Designing an antibody Fv against a Lactobacillaceae NAD(P)-binding domain-containing protein

How can an antibody grip a surface where acidic and basic side chains, exposed backbone and small nonpolar patches lie side by side? The loops and helices of this site, on an NAD(P)-binding domain-containing protein from Lactobacillaceae, pose that problem. A binder must cover nonpolar surface while finding partners for the polar groups it shields from water.

Target sequence: MVFVSTVDHEVDNPITKNVIETVKSNKKARVIAANVLGIYDEVPGAFGQWNAEQIGPKGLATARNSDQLLAESGVKYTTLRLPWLNDRNEIKYSITTRNEIYNGVSVSRESVADFILKLINDPNLYVKESIGIADPDTQGNDRPVY

Starting design: VH: QVQLQESGPGLVKPSETLSLTCTVSGFIDIYKKFHWVRQAPGKGLEWLGVIGYDERTNYNTPFTSRLTISVDTSKNQFSLKLSSVTAADTAVYYCARNTYGILYHWGQGTLVTVSS VL: EIVLTQSPDFQSVTPKEKVTITCRASQSVSNSLHWYQQKPDQSPKLLIKHASTLQSGIPSRFSGSGSGTDFTLTINSLEAEDAATYYCQQANKYPLTFGQGTKLEIK

Binder residues carry H: for the heavy chain or L: for the light chain, and target residues have no prefix. Numbering runs sequentially along each chain and follows no antibody scheme. Every structure and outcome here is a computed view of the interface, with no laboratory measurement behind it.

Round 1. Problem: Characterise the predicted binding outcome of H:G101->V in CDR-H3. Solution: Improved binding. Glycine has no lasting contact with the target, whereas valine rests against the loop residues E42, P44 and I101. Adding a nonpolar side chain, or stiffening the backbone, plausibly helps seat CDR-H3. The change enters the working design, the best variant so far.

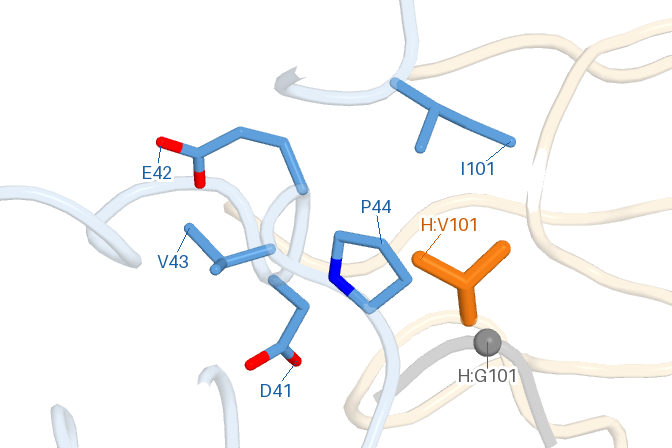
H:G101->V beside target D41 to P44 and I101, with the old side chain gray, the new one orange and target residues blue. Dashes in these pictures mark polar contacts in a single prediction; the text follows the consensus of the predictions, so the two can differ.

Round 2. Problem: Are H:V50->I in CDR-H2, L:K49->D in the framework and L:Y94->F in CDR-L3 together likely to harm binding? Solution: Yes, they are predicted to be harmful. Neither residue at H:50 engages the target, both at L:49 only graze Q49, and phenylalanine keeps the tyrosine's contact with I101. Elsewhere, L:S30 leaves G140, L:H50 leaves A46, and L:N31 loses its hydrogen bond to D142. The light chain may have shifted, but no single change can be blamed. The working design stands.

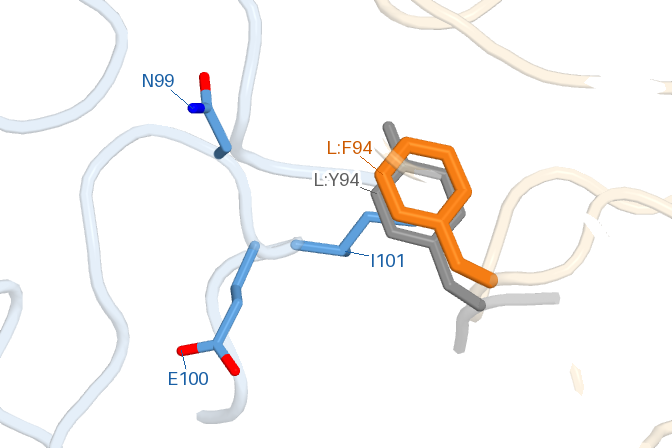
L:Y94->F beside target N99, E100 and I101.

Round 3. Problem: Is this binder improved by H:I30->P in CDR-H1 with H:Y100->R in CDR-H3? Solution: It appears not; predicted binding worsens. Position H:30 has no stable contact before or after. H:Y100 lies across G48, Q49 and the helical A52, while arginine misses A52, and L:H50 again leaves A46. A flat ring may suit this uncharged patch better than a flexible cation, although the pair does not isolate that effect. Both changes are set aside.

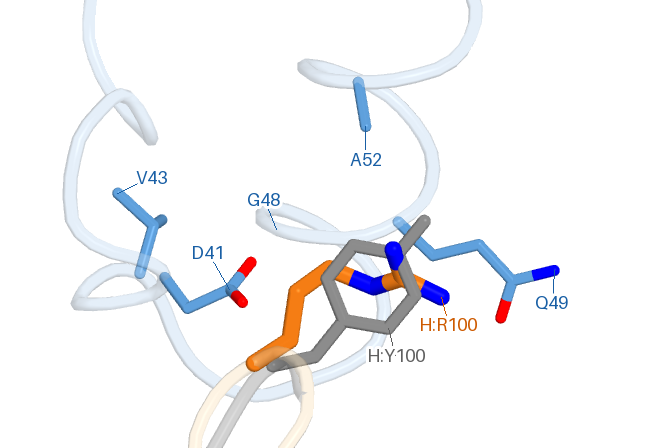
H:Y100->R beside target G48, Q49 and A52.

Round 4. Problem: If H:I30->P and H:V101->A were adopted together, would they be worth keeping? Solution: No, modelled binding declines with them. Proline again makes no regular contact. Alanine gives up valine's packing against E42, P44 and I101 and merely brushes D41, while L:H50 trades packing against A46 for Q49. The lost CDR-H3 contacts may contribute, but the effects of the two changes cannot be separated. The working design is unchanged.

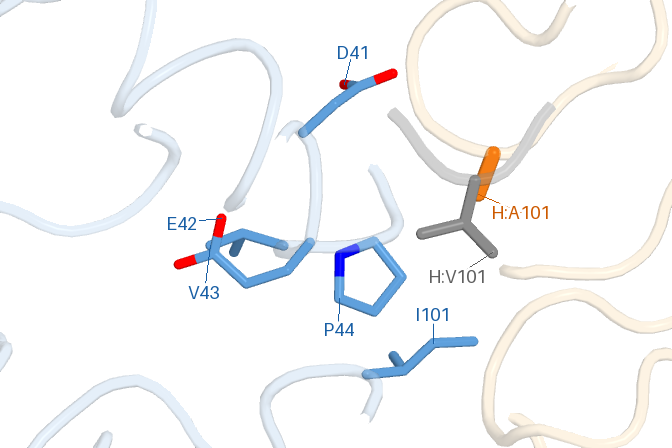
H:V101->A beside target D41 to P44 and I101.

Round 5. Problem: Does L:Y94->R compromise binding relative to the working design? Solution: Yes, it is predicted to compromise it severely. The CDR-L3 tyrosine lies against I101, but the arginine variant cannot be placed reliably, so its contacts are unknown. One reasonable inference is that a charged group is a poor substitute for a ring beside isoleucine. Tyrosine stays.

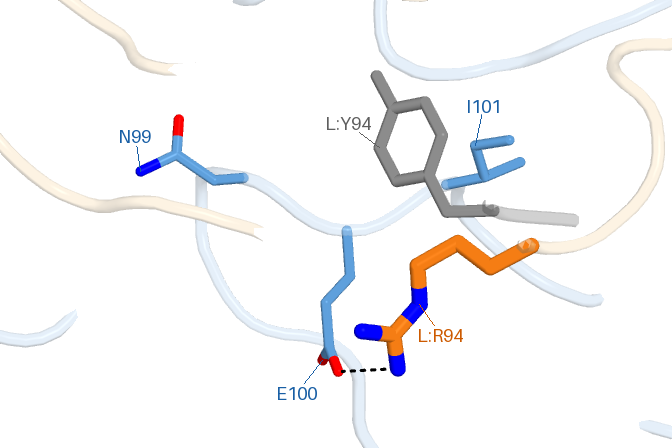
L:Y94->R beside target N99, E100 and I101.

Round 6. Problem: Does the H:K33->E variant, altered in CDR-H1, lose or gain affinity relative to the working design? Solution: It loses a great deal of predicted affinity. Lysine lies along Y40 and donates a hydrogen bond to the backbone of R98. Glutamate is shorter, oppositely charged and unable to donate that bond. This could explain the loss, although the variant yields no trustworthy structure to inspect. Lysine is retained.

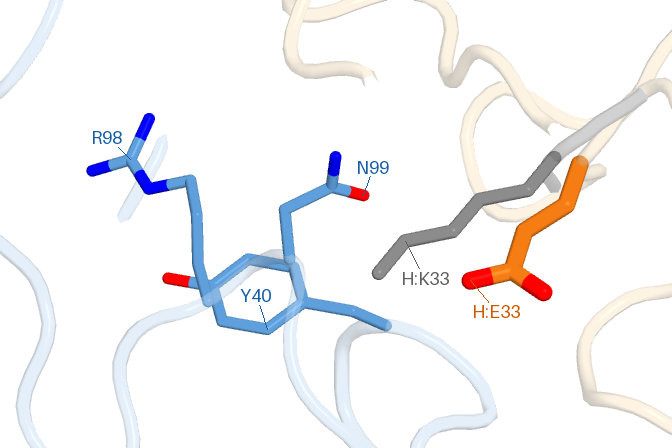
H:K33->E, with the variant laid onto the earlier design's pose, beside target Y40, R98 and N99.

Round 7. Problem: Characterise the predicted binding outcome of H:N98->S in CDR-H3 with L:Y94->L in CDR-L3. Solution: Greatly impaired binding. Beforehand, H:N98 skims D41 and L:Y94 covers I101; afterwards, the binder's placement is uncertain. Leucine is nonpolar, so greasiness alone may not suffice at L:94, but the serine could equally be responsible. Neither change is kept.

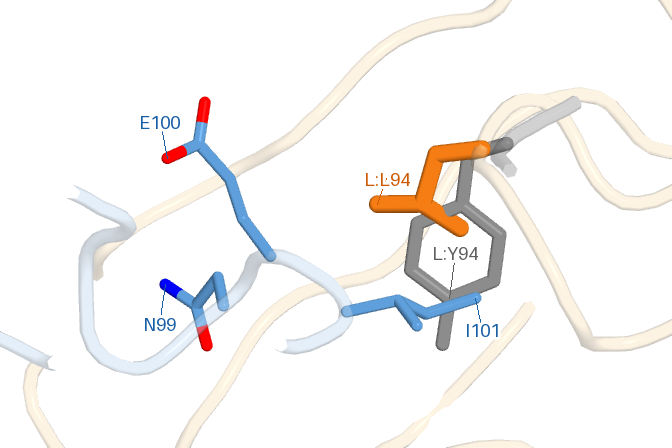
L:Y94->L beside target N99, E100 and I101.

Round 8. Problem: Is H:Y31->Q in CDR-H1 likely to be harmful to binding? Solution: Yes, it is predicted to be very harmful. Glutamine preserves both the packing against R64 and the hydrogen bond to its backbone, and even adds contact with Y40, so local contacts do not explain the drop. The light chain does lose its contacts with G140, D142 and A46, which hints at a wider shift. The change is dropped.

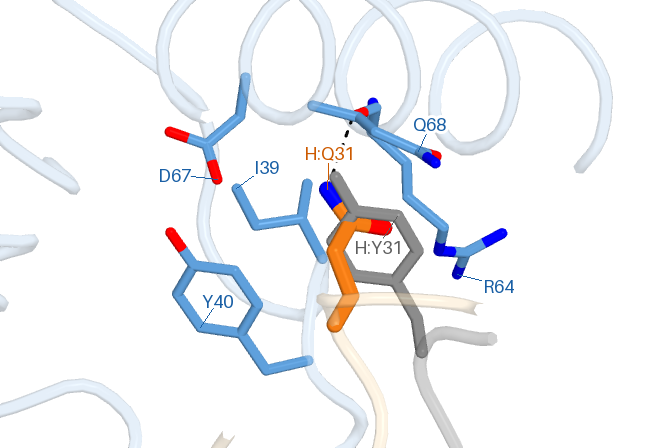
H:Y31->Q beside target Y40, R64, D67 and Q68.

Round 9. Problem: Is this binder improved by H:R56->Y in CDR-H2? Solution: It appears so; predicted binding improves. Arginine sits against R98 and N99, bringing two positive charges together. Tyrosine keeps both contacts and hydrogen-bonds to R98, probably turning a repulsion into an attraction. Meanwhile, L:S30 moves from G140 to Q139, and L:H50 loses its hydrogen bond to Q49. The change joins the working design.

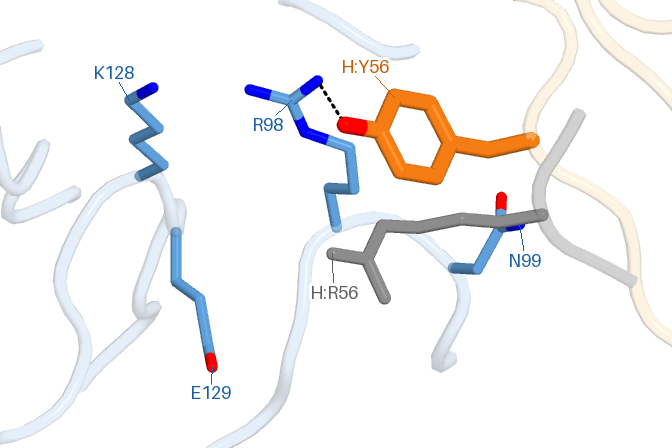
H:R56->Y beside target R98, N99, K128 and E129.

Round 10. Problem: If H:Y31->G in CDR-H1, L:N31->D in CDR-L1 and L:L96->F in CDR-L3 were adopted, would they be worth keeping? Solution: Yes, modelled binding improves with them. Glycine surrenders tyrosine's packing against A61 and R64, while neighbouring H:I30 reaches Y40, D67 and Q68. At L:31, faint contacts with G140 and D142 give way to packing against G45 and a hydrogen bond to the A46 backbone, whose amide would suit a carboxylate. L:F96 presses on I101, which leucine hardly reaches. The price includes two salt bridges, H:K32 to D41 and H:D54 to R64, and the contact of H:K33 with Y40. The credit cannot be divided, and all three changes carry forward.

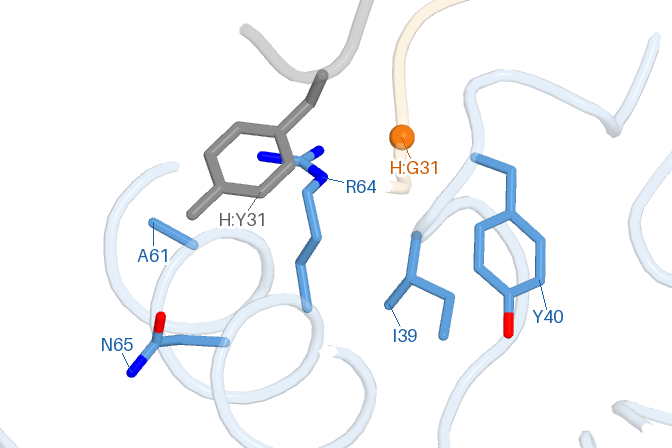
H:Y31->G beside target I39, Y40, A61 and R64.

Round 11. Problem: Does H:I30->P alone compromise binding relative to the working design? Solution: No, it is a predicted improvement. Isoleucine contacts Y40, R64, D67, Q68 and R98, whereas proline only grazes R64, so the gain has no obvious local explanation. Hydrogen bonds from H:Y53 to Q68 and E72, and from H:D54 to N99, also disappear. In exchange, H:K33 regains Y40, H:Y56 settles against R98, and H:N58 bonds to the N99 backbone. Proline may restrict CDR-H1 in a way that favors this seating. Its earlier appearances involve other changes and a different background. It now enters the working design.

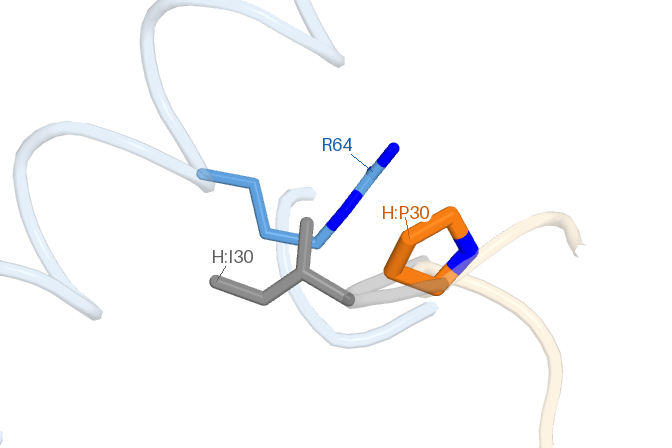
H:I30->P beside target R64, with the old binder laid onto the new pose.

Round 12. Problem: Does the variant with H:N98->T in CDR-H3 and L:S32->A in CDR-L1 lose or gain affinity relative to the working design? Solution: It gains predicted affinity. Threonine keeps the hydrogen bond that asparagine now makes to D41. Alanine loses serine's bond to the G45 backbone and sits lightly by P44 and G45. These contacts do not account for the gain, and neither change is tested alone. Both are kept.

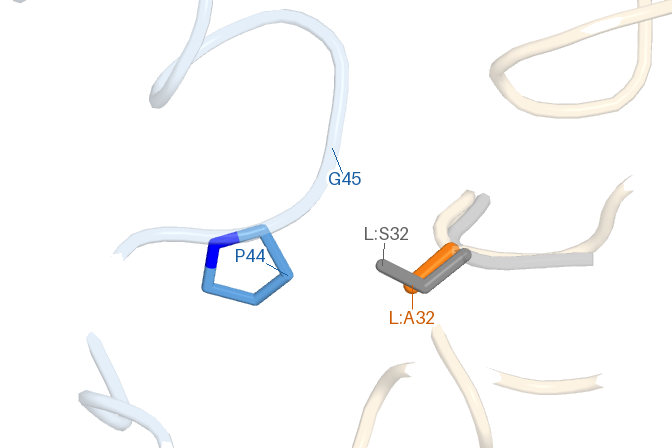
L:S32->A beside target P44 and G45.

Round 13. Problem: Characterise the predicted binding outcome of L:D31->Y in CDR-L1. Solution: Impaired binding. Aspartate fits against G45 and bonds to the A46 backbone, while tyrosine abandons both for G140. The bulky ring probably cannot reproduce the geometry of a short hydrogen-bond acceptor. Aspartate stays.

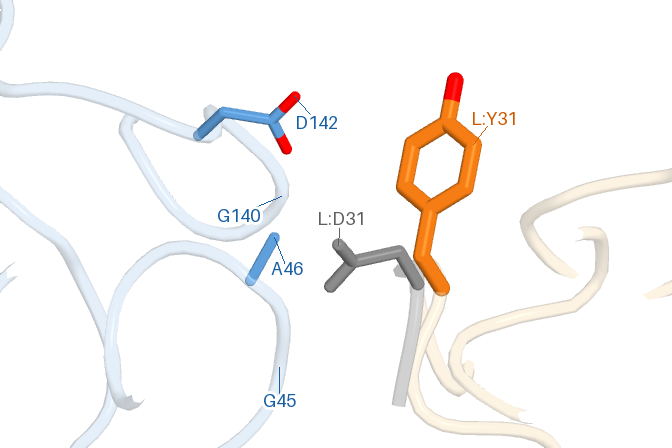
L:D31->Y beside target G45, A46, G140 and D142.

Round 14. Problem: Is H:V101->A alone likely to be harmful to binding? Solution: No, it is predicted to be roughly neutral. Valine's packing along D41 to P44 disappears, as does the bond from H:K33 to the Y40 backbone, but alanine retains the CDR-H3 backbone hydrogen bond to D41. In this background, backbone placement may matter more than side-chain bulk. The working design keeps valine.

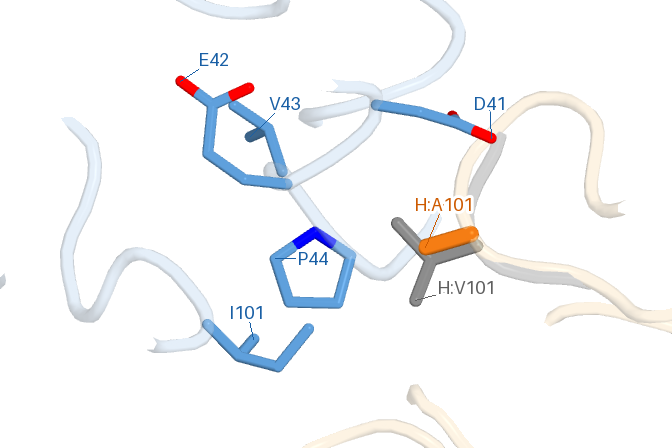
H:V101->A beside target D41 to P44 and I101.

The best design overall comes from round 12 and is predicted to bind far better than the start, with a confidently modelled interface. It carries H:I30->P, H:Y31->G, H:R56->Y, H:N98->T, H:G101->V, L:N31->D, L:S32->A and L:L96->F.

Final design: VH: QVQLQESGPGLVKPSETLSLTCTVSGFIDPGKKFHWVRQAPGKGLEWLGVIGYDEYTNYNTPFTSRLTISVDTSKNQFSLKLSSVTAADTAVYYCARTTYVILYHWGQGTLVTVSS VL: EIVLTQSPDFQSVTPKEKVTITCRASQSVSDALHWYQQKPDQSPKLLIKHASTLQSGIPSRFSGSGSGTDFTLTINSLEAEDAATYYCQQANKYPFTFGQGTKLEIK

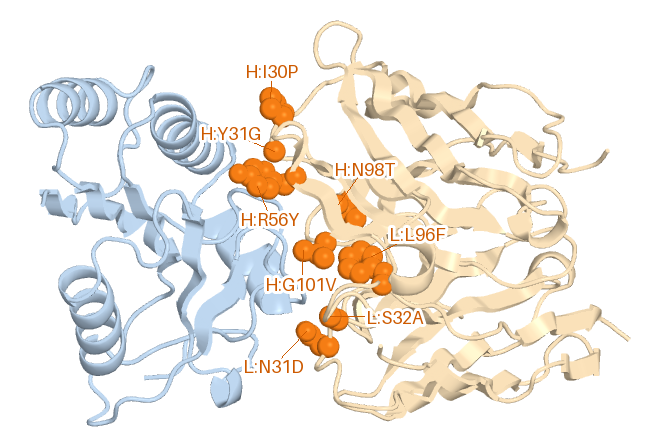
The whole final complex, with the target pale blue, the binder pale orange and side chains that differ from the start as orange spheres.

The predictions favor a binder that holds D41 with hydrogen bonds from H:T98 and the backbones of H:Y100 and H:V101. A small nonpolar residue suits H:101, and the H:Y100 ring covers Q49 and A52. Around Y40, R98 and N99, they favor lysine at H:33 and tyrosine at H:56, supported by a salt bridge from H:D54 and a hydrogen bond from H:N58. Proline suits H:30 in the final loop, where H:D29 pairs with R64.

On the light chain, the favored arrangement sets the aromatic L:Y94 and L:F96 against I101 and a short acceptor, L:D31, at the A46 backbone, while L:H50 bonds to Q49 and L:N92 to Q139. The predictions argue against an acid at H:33, arginine at H:56 or L:94, glutamine at H:31 and tyrosine at L:31. Other replacements for L:Y94, and arginine at H:100, also look unpromising, though that evidence comes only from combined changes.